Researcher: The surface in question is a stretch of β-strands and neighbouring loops on a DUF3224 domain-containing protein, covered by a 91-residue helical minibinder.

Target: MTTTHATGTVASTSWEEAEYSEAEGHAKLTQAHVTNRYQGEIEGDGTLEYLMAYENDEHATFIGMERITGRLGGRSGSFVLQHHGTYHDGIVTGAWSVVSGSGRGELLQLSGAGGYRWEGRADGTMPFTLDYSLDEPA

Starting binder: NEEIKKILKKLMDVLNRRGSSKRFSGLFIVQQLMAVQFLLSSINVGSEKSKKLLKEIEDLLEKIMKSKDKKEKVKLLKKVIEKMLEILDNQ

Folding the sequences together gives this model.
Amino acid sequence: MTTTHATGTVASTSWEEAEYSEAEGHAKLTQAHVTNRYQGEIEGDGTLEYLMAYENDEHATFIGMERITGRLGGRSGSFVLQHHGTYHDGIVTGAWSVVSGSGRGELLQLSGAGGYRWEGRADGTMPFTLDYSLDEPA
Amino acid sequence: NEEIKKILKKLMDVLNRRGSSKRFSGLFIVQQLMAVQFLLSSINVGSEKSKKLLKEIEDLLEKIMKSKDKKEKVKLLKKVIEKMLEILDNQ
Repeated sequence: MTTTHATGTVASTSWEEAEYSEAEGHAKLTQAHVTNRYQGEIEGDGTLEYLMAYENDEHATFIGMERITGRLGGRSGSFVLQHHGTYHDGIVTGAWSVVSGSGRGELLQLSGAGGYRWEGRADGTMPFTLDYSLDEPA
Repeated sequence: NEEIKKILKKLMDVLNRRGSSKRFSGLFIVQQLMAVQFLLSSINVGSEKSKKLLKEIEDLLEKIMKSKDKKEKVKLLKKVIEKMLEILDNQ
């Protein structure tokens, strides 16, 4: 297995969030519909659905599914990333992995994992990593 | 410019929607701040008027980063968006 280390930045270009649980006195549960723009060794656009659970206004846990369309390491196609992470006192930390079998185009065999973290970067972007491989089909 | 204006107007609509009976989350504010900062990096400014607006925007963004009051952050974010739209309307 050959693993390639990809880096770059991502910026969210829209974020629409709505509470889907109406139970008073319980943790707030929301869904966020998000669009992303990727630059670097991922180049393209993503559409992402997060589910968020808020312990309070400054602490949340989230999961999500994102389809990215564009290029990875110069190869054109699309793939899906499964996210999980936290928001804690102004800091976003996430981990992600390629959903098995989600690659299309030049990315059919794609597998990988990585993550992202935002700590107040002033240009509105969040650095990411993805360590990926283009193995034989499963 | 037209695509950026559309995105900015959508962001303003989101900020104006009434989840105000519920507190804004810090994460929501962070995501809106990031979106605004990213769009700002995509705007060219050439006129002296636009350069002054850009300086005002940068000062507002600094205040947002330093603020601990989420309501203040939202108010300031709206001002940033308004000034960005003003730059784009004058180009």

Modeller: That surface combines aromatic side chains (Trp15, Tyr87, Trp118) with acidic ones (Glu16, Glu19, Asp57). These binders have never been made or assayed, so every structure and outcome is computed. Substituted residues are always the binder's, and their contact partners the target's.

Researcher: Val30, in helix 2, rests against Tyr87 and Trp118. Is V30L expected to keep, gain or lose binding?

Modeller: Likely to keep it. Leucine meets the same rings, apparently adding nothing, so the starting design remains the incumbent.

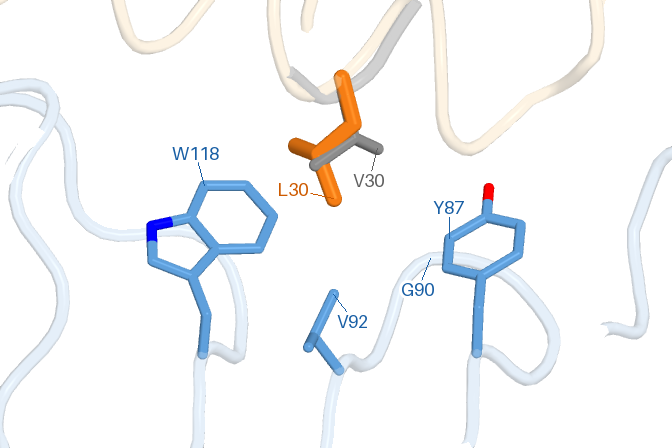
V30L near Tyr87 and Trp118, with the old side chain gray, the new one orange and target residues blue. The close-ups each come from a single predicted structure, whose polar contacts are dashed; only those that persist from model to model count as bonds in the text.

Researcher: Lys10, in helix 1, forms a salt bridge with Glu16. Is K10N/V30D a stronger binder than the incumbent?

Modeller: No, it is predicted to be equivalent, and is not kept. Asn10 only grazes Glu16, while Asp30 hydrogen-bonds to Tyr87 and still touches Trp118. That bond may offset the lost bridge.

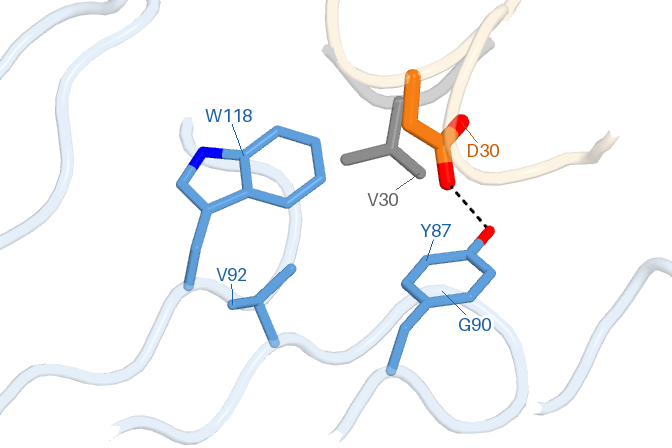
V30D near Tyr87 and Trp118.

Researcher: Phe24, in a loop, has no lasting target contact. Is F24H/V30Y favourable or unfavourable?

Modeller: Unfavourable in the prediction, which yields no reliable binding pose. Tyrosine may crowd the target's rings, but either substitution could be responsible.

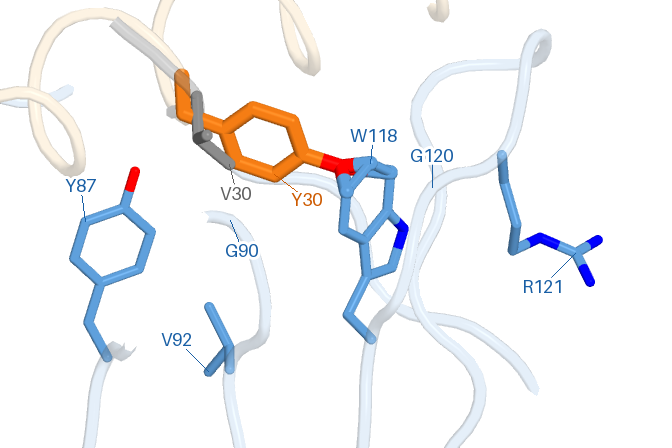
V30Y near Tyr87, Val92 and Trp118.

Researcher: Met34, in helix 2, lies against Trp118, Gly124 and Thr125. Should I prioritize V30I/M34F?

Modeller: No, predicted binding falls, and the binder's placement becomes uncertain. A rigid ring may fit less easily than flexible methionine, though Ile30 could contribute.

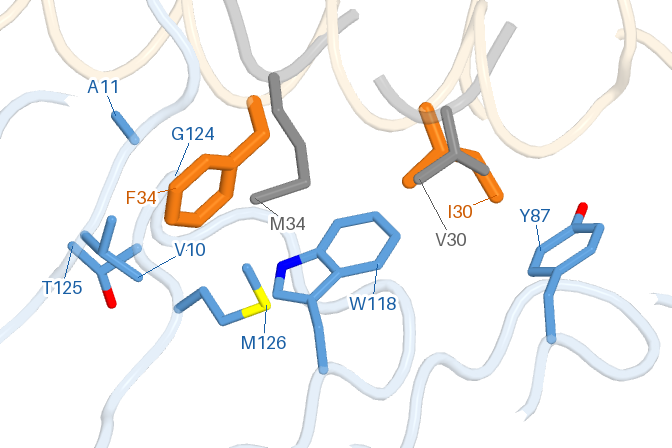
V30I/M34F near Tyr87, Trp118 and Gly124.

Researcher: Leu27, in helix 2, contacts Trp15, Met52 and Tyr87, while Gln91 has no steady partner. Does L27M/Q91N tighten or loosen binding?

Modeller: Seemingly neither, as modelled. Met27 additionally reaches Phe62 and Val92, and Asn91 stays free. Methionine appears to fit this hydrophobic patch, but the incumbent stands.

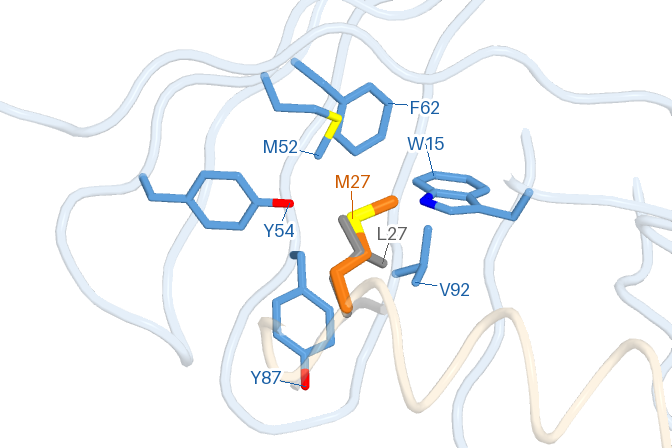
L27M among Trp15, Met52, Phe62, Tyr87 and Val92.

Researcher: Back at Val30, against Tyr87 and Trp118, what is expected of V30H alone?

Modeller: It is likely to lose binding, with no dependable pose. Since leucine and aspartate are accommodated and both ring-bearing variants fare worse, shape may matter more here than polarity.

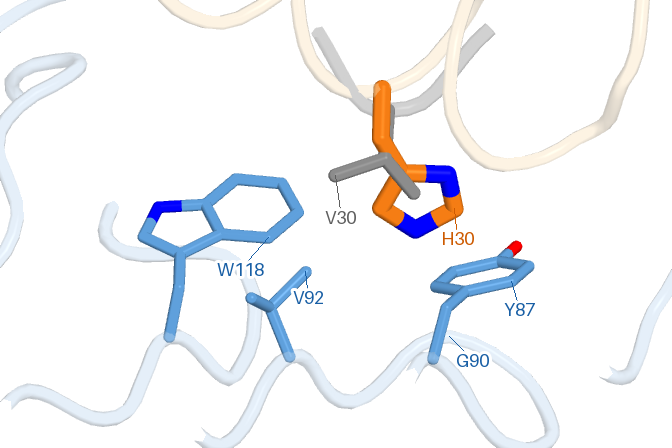
V30H near Tyr87 and Trp118.

Researcher: K10V replaces the lysine paired with Glu16. Is it a stronger binder?

Modeller: No, it is predicted to be weaker, and no clear pose emerges. Valine offers the carboxylate neither charge nor hydrogen bonding. The earlier asparagine is at least polar, and may be helped by Asp30.

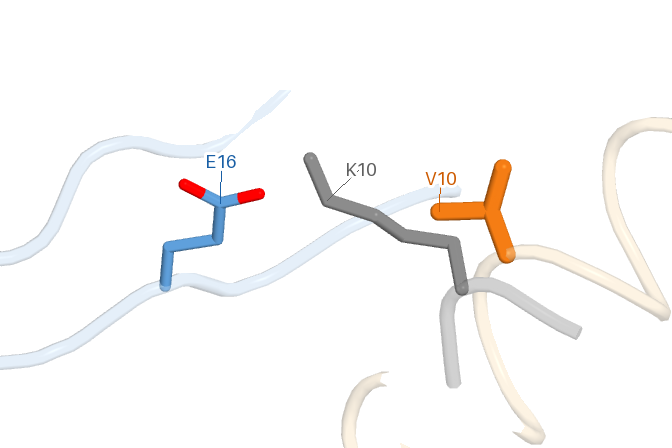
K10V near Glu16.

Researcher: How does M34R rate, replacing the methionine against Trp118, Gly124 and Thr125?

Modeller: Favourable for predicted binding, and it becomes the incumbent. Arg34 still lies against Trp118 and hydrogen-bonds to Ser12 and the backbones of Val10 and Gly124. Its long stem probably stands in for methionine while its tip satisfies exposed carbonyls. The binder's Gln32 also gains a bond to the Trp15 backbone.

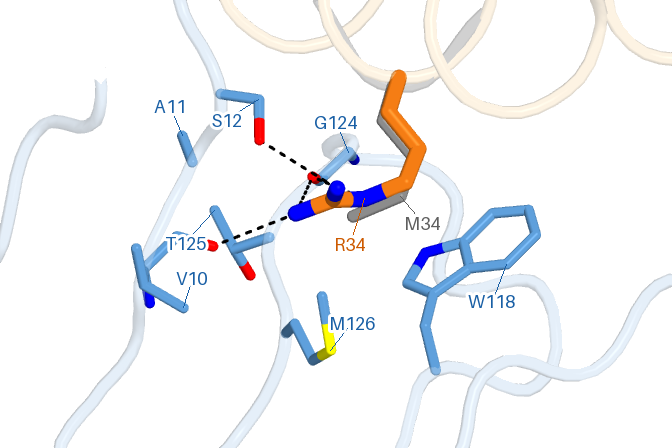
M34R among Val10, Ser12, Trp118 and Gly124.

Researcher: The loop residue Lys22 pairs with Glu19. Gln37, in helix 2, lies along Ala122 to Gly124, bonding to the Gly124 backbone. Does K22A/Q37T deserve priority?

Modeller: No, predicted binding falls sharply, leaving no credible pose. Alanine cannot form the bridge and threonine may be too short for the target's loop, but their effects cannot be separated.

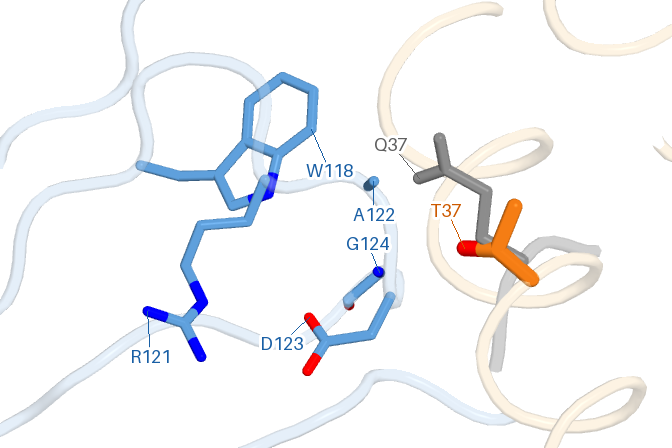
Q37T near Ala122, Asp123 and Gly124.

Researcher: Lys70, in helix 4, forms a salt bridge with Asp57. Does K22W/K70A, which also replaces Glu19's partner, tighten or loosen binding?

Modeller: It loosens it greatly, by the look of the model. Trp22 only brushes Asp57, Glu58 and Tyr87, and Ala70 touches Asp57 without pairing. The binder's Leu27 and Gln32 also lose Trp15. Removing two positive charges from beside acidic residues is a plausible cause.

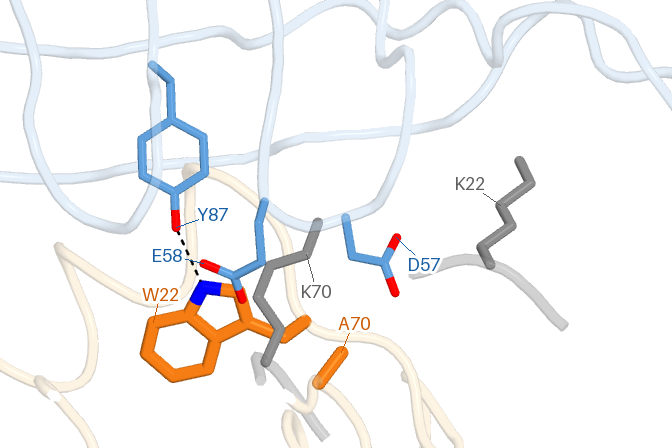
K22W/K70A near Asp57, Glu58 and Tyr87, with the old binder laid onto the new pose.

Researcher: K22R/Q32N changes that same Glu19 partner and the helix 2 glutamine bonded to Trp15's backbone. Would it keep, gain or lose binding?

Modeller: Likely to lose it. Arg22 finds no stable partner despite its charge, and Asn32 only skims Trp15. Side-chain geometry may matter at either position.

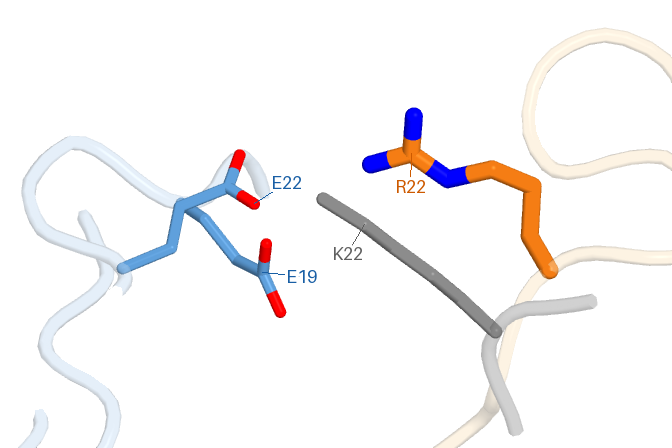
K22R near Glu19 and Glu22.

Researcher: Phe38, in helix 2, touches Ala11 and Thr13, and Arg34 bonds to Val10, Ser12 and Gly124. Is R34Y/F38Y stronger than the incumbent?

Modeller: No, far weaker by prediction, with no settled pose. Tyrosine probably cannot reproduce arginine's hydrogen bonds, echoing the variant with Phe34, although Tyr38 may share the blame.

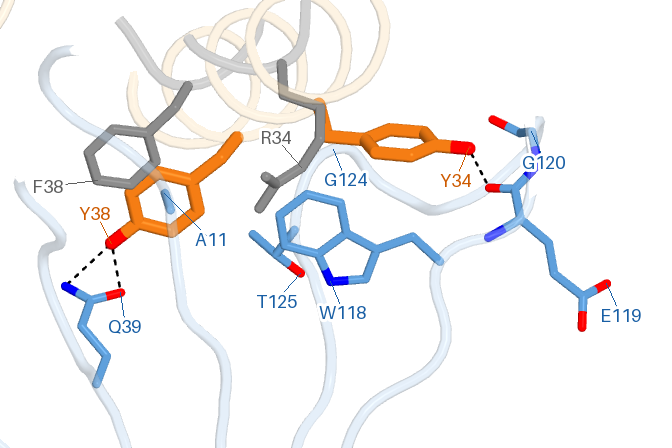
R34Y/F38Y near Ala11, Trp118 and Gly124.

Researcher: L27M/F38W replaces the leucine against Trp15, Met52 and Tyr87 and the phenylalanine against Ala11 and Thr13. Favourable or unfavourable?

Modeller: Strongly favourable in the prediction, making it the new incumbent. Met27 adds Val92. Trp38 keeps both partners, reaches the target's Arg37 and makes a backbone-to-backbone hydrogen bond with Asp123. Since L27M looks neutral alongside Q91N, the broader indole may be the main contributor, but no variant isolates it.

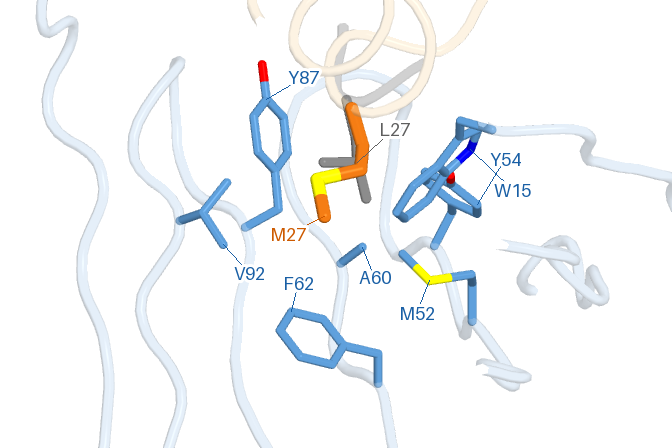
L27M among Trp15, Met52, Tyr87 and Val92.

Researcher: Gln31, in helix 2, leans on Trp15, whose backbone bonds to Gln32. Should I prioritize Q31G/Q32N?

Modeller: No, expected binding drops. Asn32 retains the bond, but Gly31 scarcely reaches Ser12 or Trp15. Glycine probably leaves a gap and may destabilize the helix.

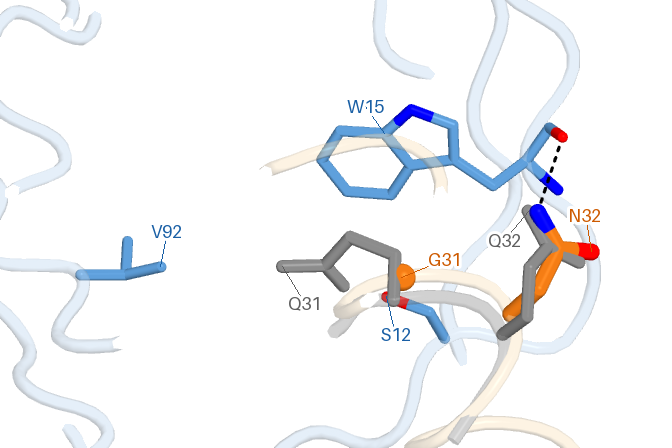
Q31G/Q32N near Ser12 and Trp15.

Researcher: Gly26, at the start of helix 2, shares a backbone hydrogen bond with Asp57. With G26P/Q31G, again replacing the glutamine on Trp15, is binding tightened or loosened?

Modeller: Much loosened, the prediction suggests, and the pose is unresolved. Proline has no backbone NH to donate, which could break the Asp57 bond on top of any cost from Gly31.

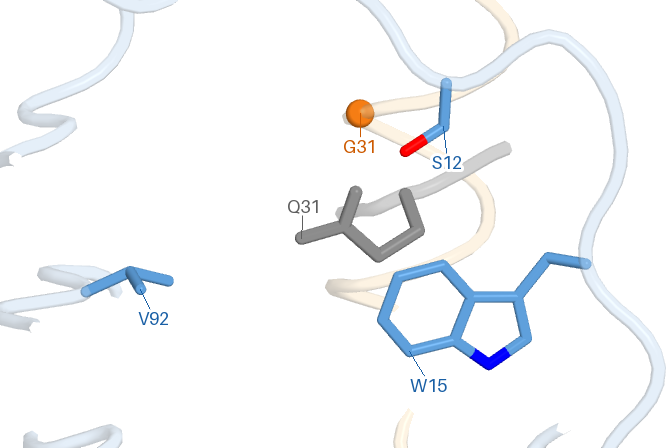
Q31G near Ser12, Trp15 and Val92.

Researcher: Val14, in helix 1, sits against Glu16, and Val30 against Tyr87 and Trp118. What is expected of V14S/V30L?

Modeller: A likely loss of binding. Leu30 keeps both rings, whereas Ser14 leaves Glu16 and merely grazes Trp15. V30L alone looks neutral in the starting design, so serine is the likelier cause.

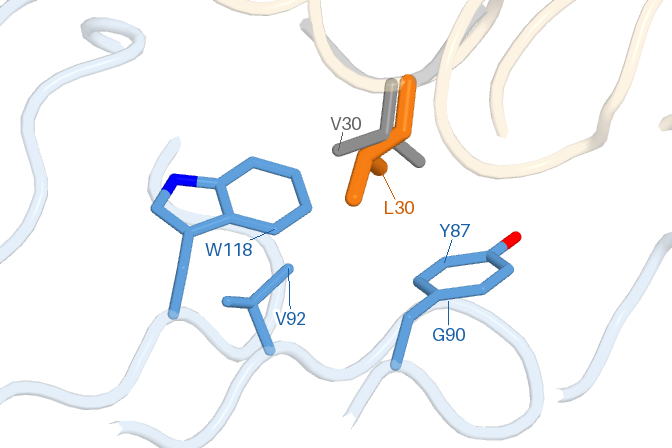
V30L near Tyr87, Val92 and Trp118.

Researcher: Glu3, in helix 1, forms a salt bridge with the target's Arg37, as Lys10 does with Glu16. Is E3G/K10F a stronger binder?

Modeller: No, it is computed to be far weaker. Gly3 loses contact, and Phe10 touches Glu16 without complementing its charge. Losing both bridges probably explains it, in keeping with K10V.

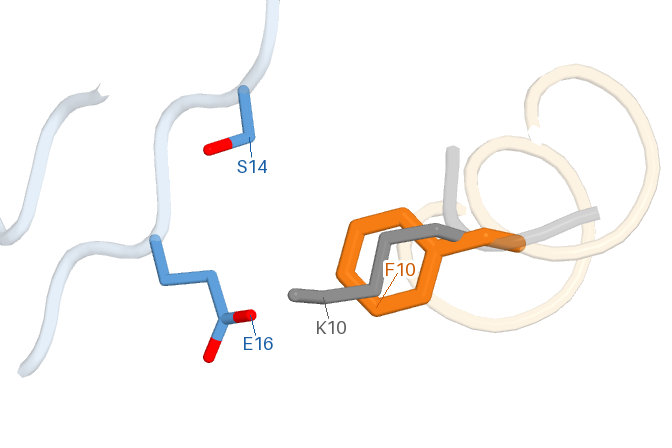
K10F near Ser14 and Glu16.

Researcher: In helix 1, Ile7 just brushes Thr13, and Arg18 hydrogen-bonds to the Glu17 backbone. Is I7K/R18Y favourable or unfavourable?

Modeller: Favourable, as predicted, so it takes over as incumbent. Lys7 has no steady partner, and Tyr18 lies against Glu17. The binder's Ser25 trades its hydrogen bond with Tyr54 for bonds with Lys28 and Asp57, and Gln31 regains one with Ser12. The binder may seat better, but the contacts do not show which substitution helps.

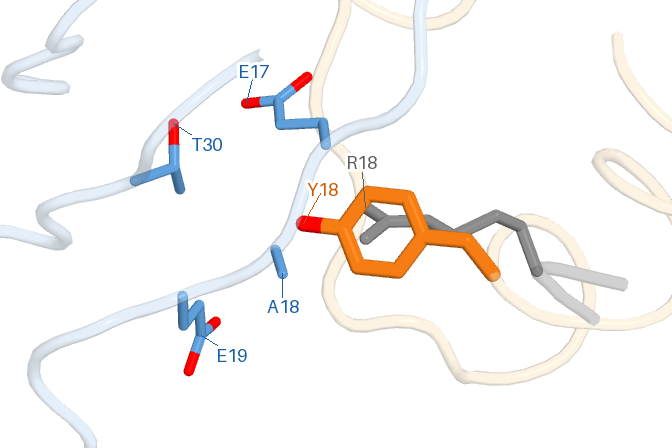
R18Y near Glu17, Ala18 and Glu19.

Researcher: Which design is best overall?

Modeller: That one, carrying I7K/R18Y/L27M/M34R/F38W. Its interface is confidently modelled, and its predicted binding is far better than the starting design's.

Final binder: NEEIKKKLKKLMDVLNRYGSSKRFSGMFIVQQLRAVQWLLSSINVGSEKSKKLLKEIEDLLEKIMKSKDKKEKVKLLKKVIEKMLEILDNQ

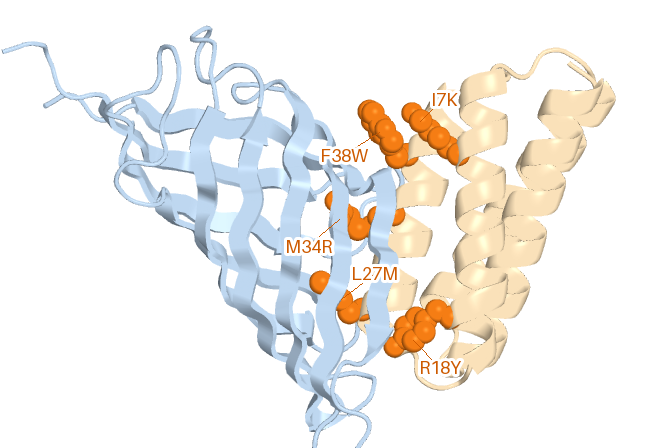
The final complex, with the target pale blue, the binder pale orange and side chains that differ from the start as orange spheres.

Researcher: What does this target want from a binder?

Modeller: The predictions favour an interface built on helix 2. That means methionine or leucine at 27 in the patch around Trp15 and Tyr87, a modest side chain at 30, and glutamines at 31 and 32 against Trp15. Arginine at 34 supplies hydrogen bonds to the target's backbone, Gln37 follows the loop around Gly124, and tryptophan at 38 covers Ala11.

Around that core, they favour positive charges facing acids: Lys10 with Glu16, Lys70 with Asp57, and a basic loop residue near Glu19. Arg23 takes that role in the final model, though every variant replacing Lys22 fares worse. Gly26 bonds to Asp57, while Val14 and Tyr18 rest on Glu16 and Glu17.

They disfavour rings at 30 or 34, hydrophobic residues at 10, proline at 26 and glycine at 31. Only the warnings at 10 and 30 have support from single substitutions, so the others are less certain.